The target is a PIN domain-containing protein from Sulfolobaceae.

Target sequence: MIVDTGVLIEYINEAGKYHEKVRKLIESSTSLFVTPITLSEVLYVSYRVYREAGLNDANDYAKEFVEWLSSKLKVTEINHEIVIKAGEIKKKYGIALPDCYVIATADYLKDKALFKKEKEIIQAPDRIRKELGDIITFIDEI

Starting nanobody, numbered sequentially along the chain: DVQLQESGGGLVQAGGSLRLSCAASGSIFKLKAMGWWRQAPGKEREFVARIDSSGKTELADSVKGRFTISIDSAENTLALQMNRLKPEDTAVYYCFAFRFPIYWGQGTQVTVSS

In silico complex, binder last:
């Protein structure tokens, strides 16, 4: 599965609804993938989490988390086919570009894209379910 | 997940000493670091001291030479030895642990009177 930022941030959000499920998923021997763009997003989102927790050196903790994720997960490559597909998804559905790369990478690898339900990825749920339903999975459904 | 419990705070005269303790329980074997932050009234929380899993220590410049951080792995406790205390050391002292989640203790008050 190719995992999005919202799923990975649940690992550091101890009080989160999905924290224990995500912790078990990442710490298992299950083969999980992450895009380089998602890792960049995790850096600045985890920075905000650590800064809001009162840490003056929040960026150093965010870097440690991203480095650990890079060693624990399989970091995907980005090729021209994925770039084109991600742009087409952005144009057609209007969702955030990092999420378009997660979906495009999942399609390329013939795997699943894993999201949280609260993601804005479902701005047009009928179209997304109809056209991408076999690619997209939510953390509740696994 | 990790639970932290601080002890050892209190009132002390300037130039005196205190030893803070932080008991850690739960999934502590994977911790990357433990340490101490403090927060004085109306100020942001500031770094005091950190010890990593290799035993490497880091102290804030304001406490170097006066404070010592250590860990007792047999009792799973973190200690902060505070010597030559000054009124500006007055704060709530928080134990923290890091394994990508940040875990905080409840805090213990240290008050240094002149």
């Amino acid at each position: 599965m190719i995992v999005d930022t919202g799923v990975l941030i649940e690992y550091i959000n101890e009080a989160g609804k999905y924290h224990e499920k995500v912790r078990k998923l990442i710490e298992s021997s299950t083969s999980l993938f992450v895009t380089p763009i998602t890792l960049s997003e995790v850096l600045y989102v985890s920075y905000r989490v650590y800064r809001e927790a009162g840490l003056n050196d929040a960026n150093d903790y965010a870097k440690e988390f991203v480095e650990w994720l890079s060693s624990k997960l399989k970091v995907t490559e980005i090729n021209h086919e994925i770039v084109i597909k991600a742009g087409e998804i952005k144009k057609k559905y209007g969702i955030a570009l990092p999420d378009c790369y997660v979906i495009a990478t999942a399609d390329y690898l013939k795997d699943k894209a894993l999201f949280k339900k609260e993601k804005e990825i479902i701005q047009a749920p009928d179209r997304i379910r109809k056209e991408l339903g076999d690619i997209i999975t939510f953390i509740d459904e696994i | 997940d990790v639970q932290l419990q601080e002890s050892g705070g209190g009132l002390v005269q300037a130039g005196g000493s205190l030893r803070l303790s932080c008991a850690a329980s739960g999934s502590i074997f994977k911790l990357k670091a433990m340490g101490w932050w403090r927060q004085a009234p109306g100020k942001e929380r500031e770094f005091v001291a950190r010890i990593d899993s290799s035993g490497k220590t880091e102290l804030a410049d304001s406490v170097k030479g006066r404070f010592t951080i250590s860990i007792d792995s047999a009792e799973n406790t973190l200690a902060l030895q505070m010597n030559r205390l000054k009124p500006e050391d007055t704060a709530v002292y928080y134990c923290f642990a890091f394994r990508f989640p940040i875990y905080w203790g409840q805090g213990t008050q240290v008050t240094v009177s002149s």

Nothing here is measured in an experiment: structures and binding effects alike are computational predictions.

The first variant is K30L+I102H. In the binder, K30 of CDR1 makes no lasting target contact, while I102 of CDR3 rests against target Y50 and L55. Basically, the pair pushes predicted binding downward. The variant cannot be placed reliably, perhaps because polar histidine suits that hydrophobic patch poorly, though neither mutation is tested alone. The starting design remains the template, the best design so far, on which each variant is built.

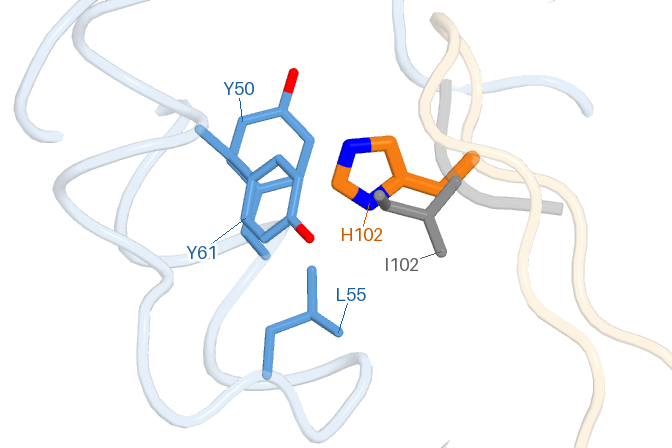
I102H laid onto the earlier pose near target Y50, L55 and Y61, with the old side chain gray, the new orange and target residues blue. Each close-up shows one of several predicted models, with close polar atoms joined by dashes; some don't hold up in repeat predictions, and the text doesn't count them.

F100Y+P101T changes neighbors in CDR3. F100 nestles among target Y11, E64, F65 and W68, its backbone hydrogen-bonded to target Y50, and P101 touches target Y11 and I12. The pair is predicted to be highly favorable for binding and becomes the template. Y100 keeps the old contacts, while T101 hydrogen-bonds to the backbone of target Y11 and meets I12, E14 and H19. Elsewhere, binder D1 reaches target R23, and binder R50 reaches target G54 and N56. Threonine can donate a hydrogen bond where proline cannot, which may help, but the credit cannot be divided.

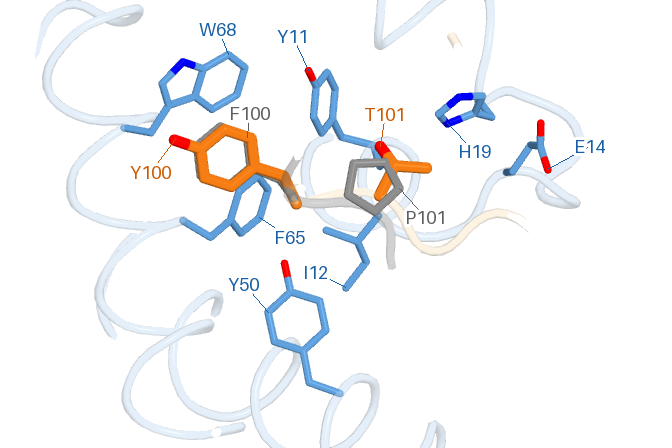
F100Y+P101T among target Y11, I12, E14, H19, Y50, F65 and W68.

E58Q alters a CDR2 glutamate that hydrogen-bonds to target N56. Relative to the template, it is expected to bind about the same and is not kept. Glutamine makes that bond too, suggesting that the charge matters little.

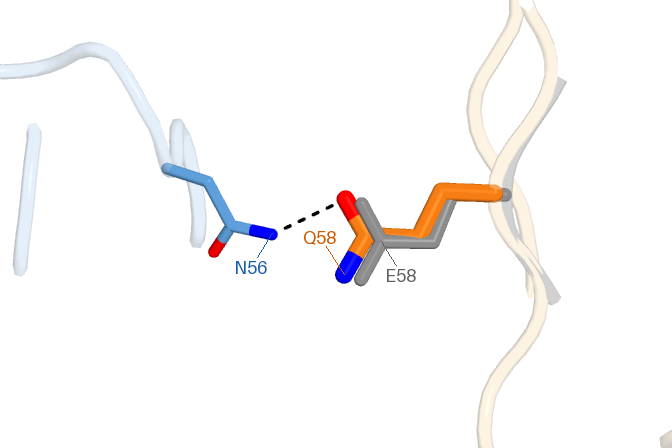
E58Q beside target N56.

Y100D replaces the CDR3 ring lying among target Y11, E64, F65 and W68. The prediction is a large regression from the template, which stands. No dependable binding mode emerges. A short acid probably cannot fill this aromatic site and may repel target E64.

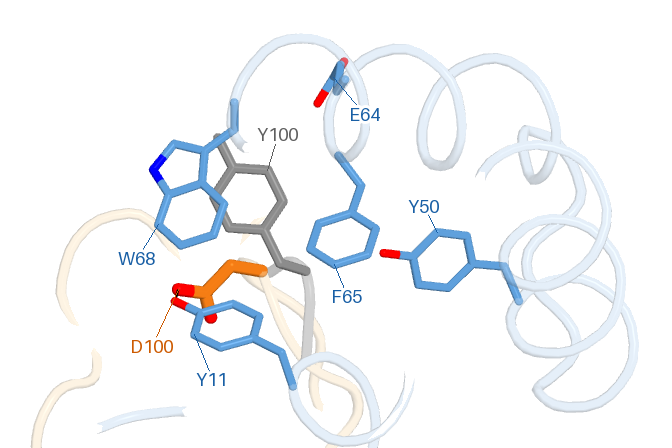
Y100D with target Y11, Y50, E64, F65 and W68.

A33L enlarges a CDR1 residue that has no consistent target contact. It pushes predicted binding upward and joins the template. Leucine reaches target Y61, likely burying nonpolar surface that alanine is too short to cover.

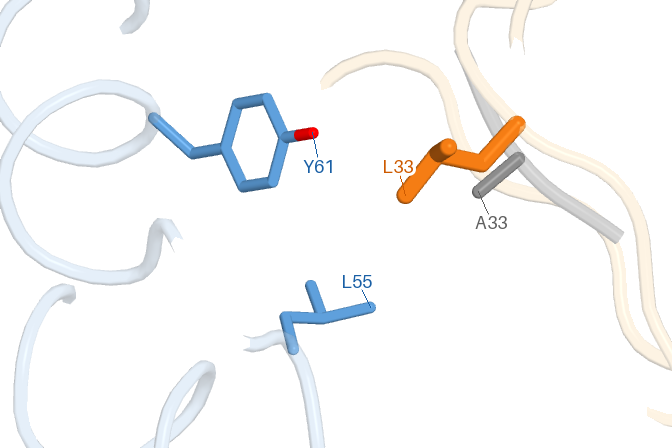
A33L near target L55 and Y61.

L33Y+Y103H changes that leucine on target Y61, along with a CDR3 tyrosine leaning on target E14. The pair is computed to be strongly unfavorable for binding and is dropped. Each new residue keeps its partner and adds a hydrogen bond to it, so the contacts do not explain the loss. Added hydrogen bonds need not repay the cost of taking polar groups out of water.

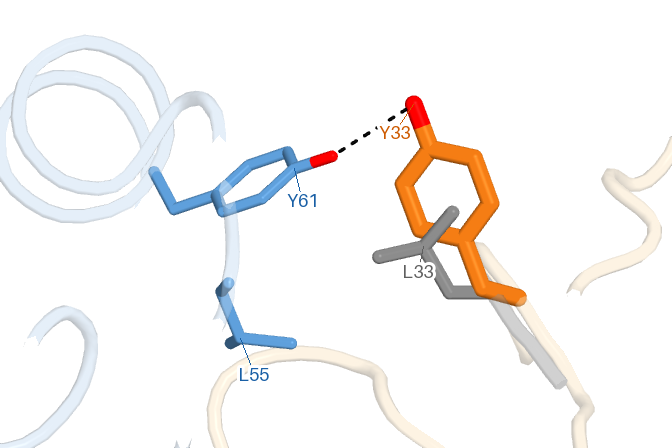
L33Y near target L55 and Y61.

F96P+Y100F alters CDR3 at F96, which grazes target L55, and at Y100, in the target's aromatic site. Relative to the template, it is expected to bind far worse and is discarded. Its placement is uncertain. Since the starting design accommodates F100, the likelier cause is proline distorting the base of the loop.

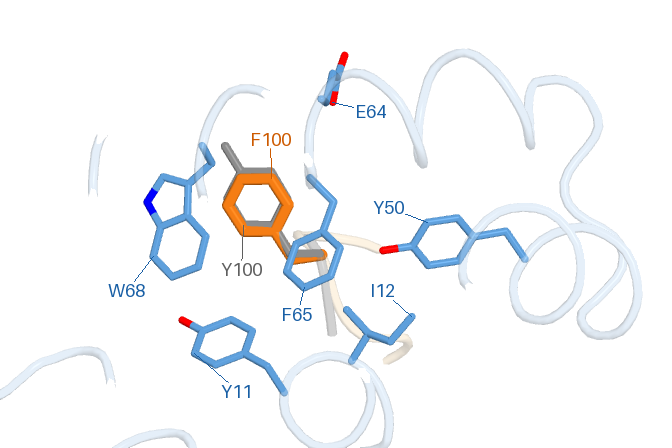
Y100F with target Y11, I12, Y50, E64, F65 and W68.

F98L+I102Q also lies in CDR3. F98 contacts target Y50, L55 and Y61, while I102 touches target Y50 and shares a backbone hydrogen bond with target I12. The modelled result is a steep regression, so the template stays. With no trustworthy pose, the cause is a guess: either a lost ring or added polarity could weaken packing around target Y50.

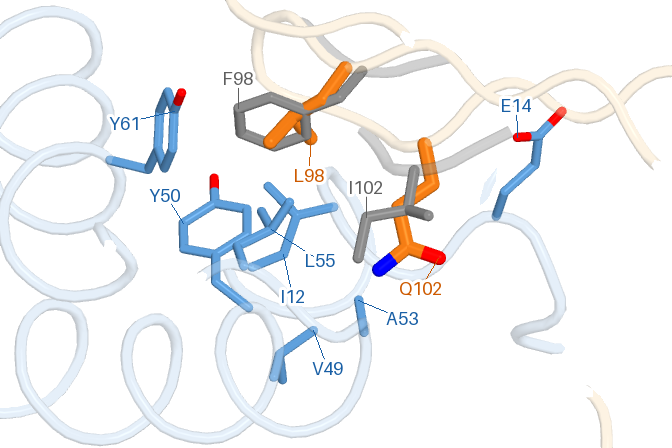
F98L+I102Q amid target I12, V49, Y50, A53, L55 and Y61.

R50S+I102H replaces a CDR2 arginine touching target N56 and the same isoleucine beside target I12 and Y50. Basically, it pushes predicted binding far downward, and neither mutation is kept. The complex has no well-defined arrangement. Polar replacements for I102 recur in such variants, hinting that the position needs a hydrophobic residue, although R50S may contribute.

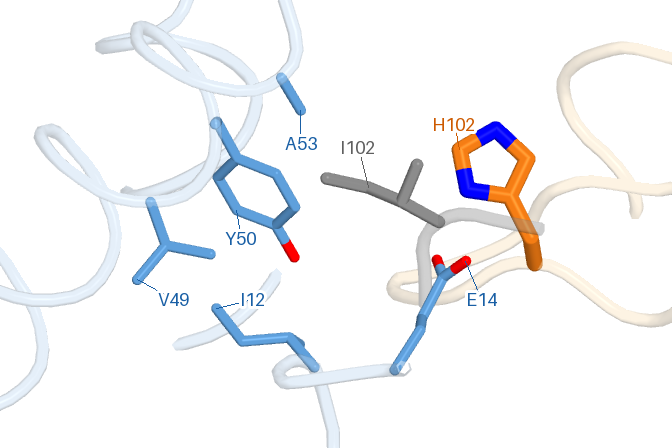
I102H near target I12, E14, V49, Y50 and A53.

F98L now comes alone, removing the CDR3 ring that meets target Y50, L55 and Y61. It is predicted to be favorable for binding and enters the template. Leucine retains target Y50 and Y61, and binder R50 gains a salt bridge to target D57, perhaps because the smaller residue lets the surfaces settle differently. The earlier F98L+I102Q loss therefore points to I102Q, alone or in combination.

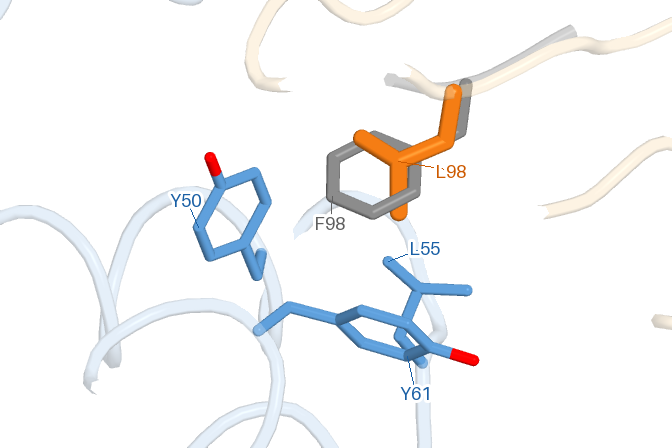
F98L beside target Y50, L55 and Y61.

Y100L puts an aliphatic residue where the CDR3 tyrosine meets target Y11, E64, F65 and W68. Relative to the template, it is expected to bind much worse and is set aside. Leucine keeps the same partners, and binder E58 and L98 pick up target N56 and L55, respectively. However, binder R50 loses its salt bridge, and I102 its packing against target I12. A broad ring may be needed to seat the whole interface.

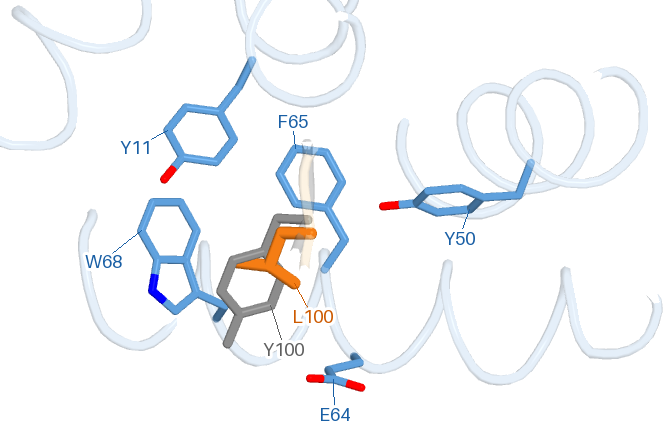
Y100L with target Y11, Y50, E64, F65 and W68.

R50Y exchanges the CDR2 arginine paired with target D57. The prediction is a regression from the template, so arginine stays. The new tyrosine only brushes target N56 and D57. Binder L33 gains contact with target L55, and framework W37 hydrogen-bonds to the backbone of target A53, but these apparently cannot offset the lost salt bridge.

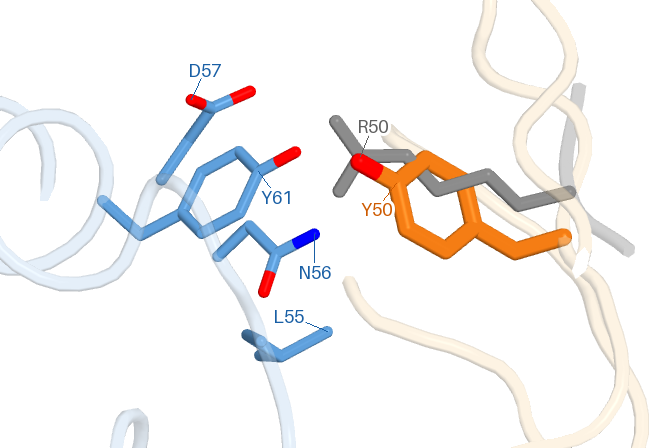
R50Y near target L55, N56, D57 and Y61.

F96W+T101Y enlarges two CDR3 residues. F96 sits against target L55, and T101 bonds to the backbone of target Y11 while touching E14 and H19. The pair pushes computed binding sharply downward and is rejected. No clear binding geometry results. Crowding at either site is plausible, as is loss of threonine's hydrogen bond.

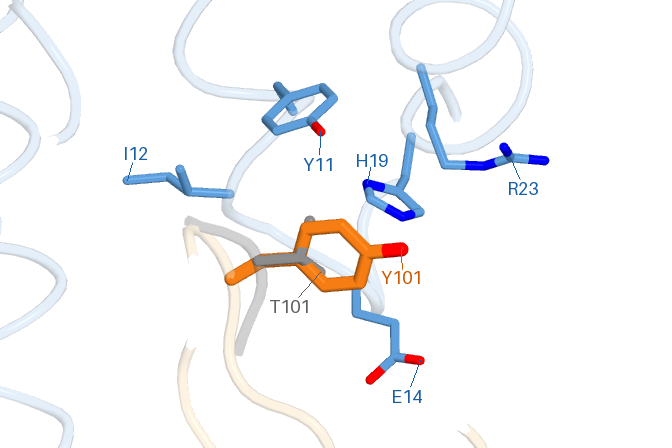
T101Y among target Y11, I12, E14, H19 and R23.

F96Y+Y100R changes the CDR3 residues on target L55 and in the target's aromatic site. It is predicted to be very unfavorable for binding, leaving the template unchanged. New contacts cannot be assigned reliably. Arginine could in principle pair with target E64, but probably fills the site less well than a ring. The role of F96Y is unresolved.

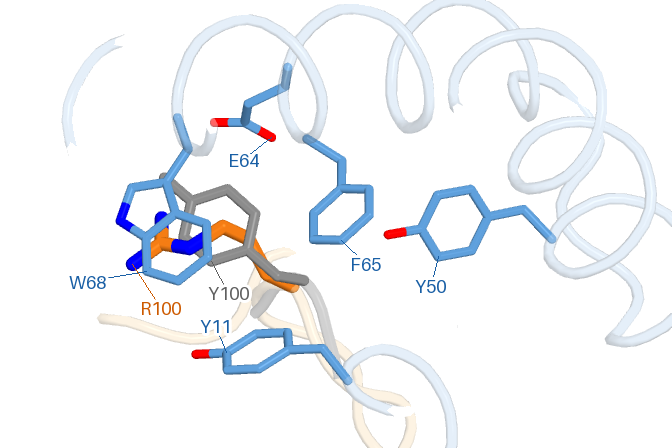
Y100R with target Y11, Y50, E64, F65 and W68.

R50K swaps the CDR2 arginine bridging to target D57 for another positive residue. Relative to the template, it is expected to bind worse and is not adopted. Lysine merely skims target N56 and D57. As tyrosine also loses the bridge, arginine's reach and forked hydrogen-bonding group seem to matter beyond charge alone.

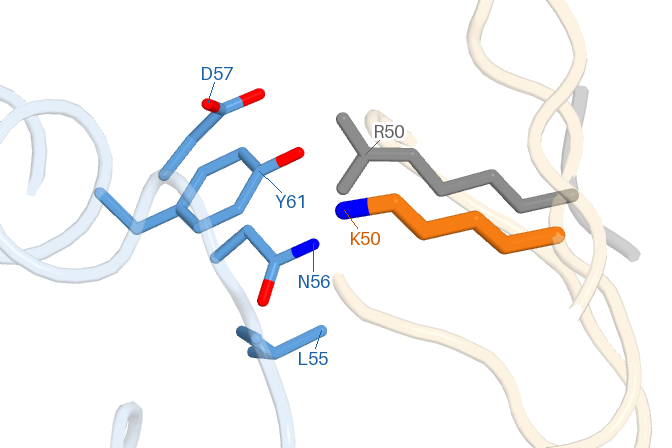
R50K near target L55, N56, D57 and Y61.

L31F+K32R alters CDR1, where L31 has no persistent target contact and K32 lies against target Y61 while forming a salt bridge with target E64. The prediction is an improvement on the template, and both mutations are kept. F31 still has no regular partner, whereas R32 preserves lysine's interactions and adds packing against target E64. That closer fit may explain the gain, though F31 could help by shaping the loop.

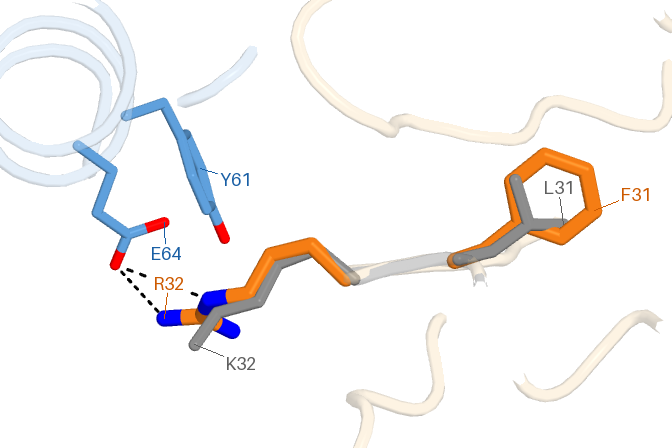
L31F+K32R with target Y61 and E64.

The best design overall carries L31F+K32R+A33L+F98L+F100Y+P101T. It is predicted to bind far better than the start, with a confidently modelled interface.

Final sequence: DVQLQESGGGLVQAGGSLRLSCAASGSIFKFRLMGWWRQAPGKEREFVARIDSSGKTELADSVKGRFTISIDSAENTLALQMNRLKPEDTAVYYCFALRYTIYWGQGTQVTVSS

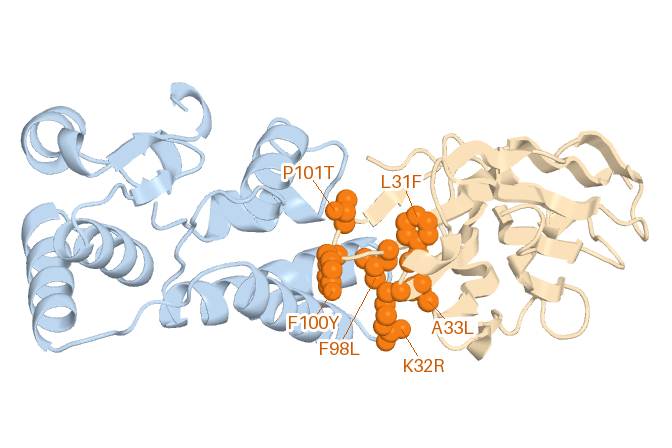
The whole final complex, with the target pale blue, the binder pale orange and side chains that differ from the start as orange spheres.

Against this target, the predictions favor an interface centered on CDR3. Binder position 100 wants an aromatic ring among target Y11, E64, F65 and W68, and does best as tyrosine alongside T101, which bonds to the target backbone. Leucine suits position 98, against target Y50 and Y61. Hydrophobic F96 and I102 appear worth keeping, though they are changed only in paired mutations.

Around that core, the predictions favor binder L33 on target Y61 and arginines at binder positions 32 and 50, facing target E64 and D57, with R32 tested only alongside F31. They disfavor aspartate or leucine at 100 and lysine or tyrosine at 50. Less certainly, they argue against arginine at 100, polar residues at 102, proline at 96 and extra bulk at 33, 96 or 101.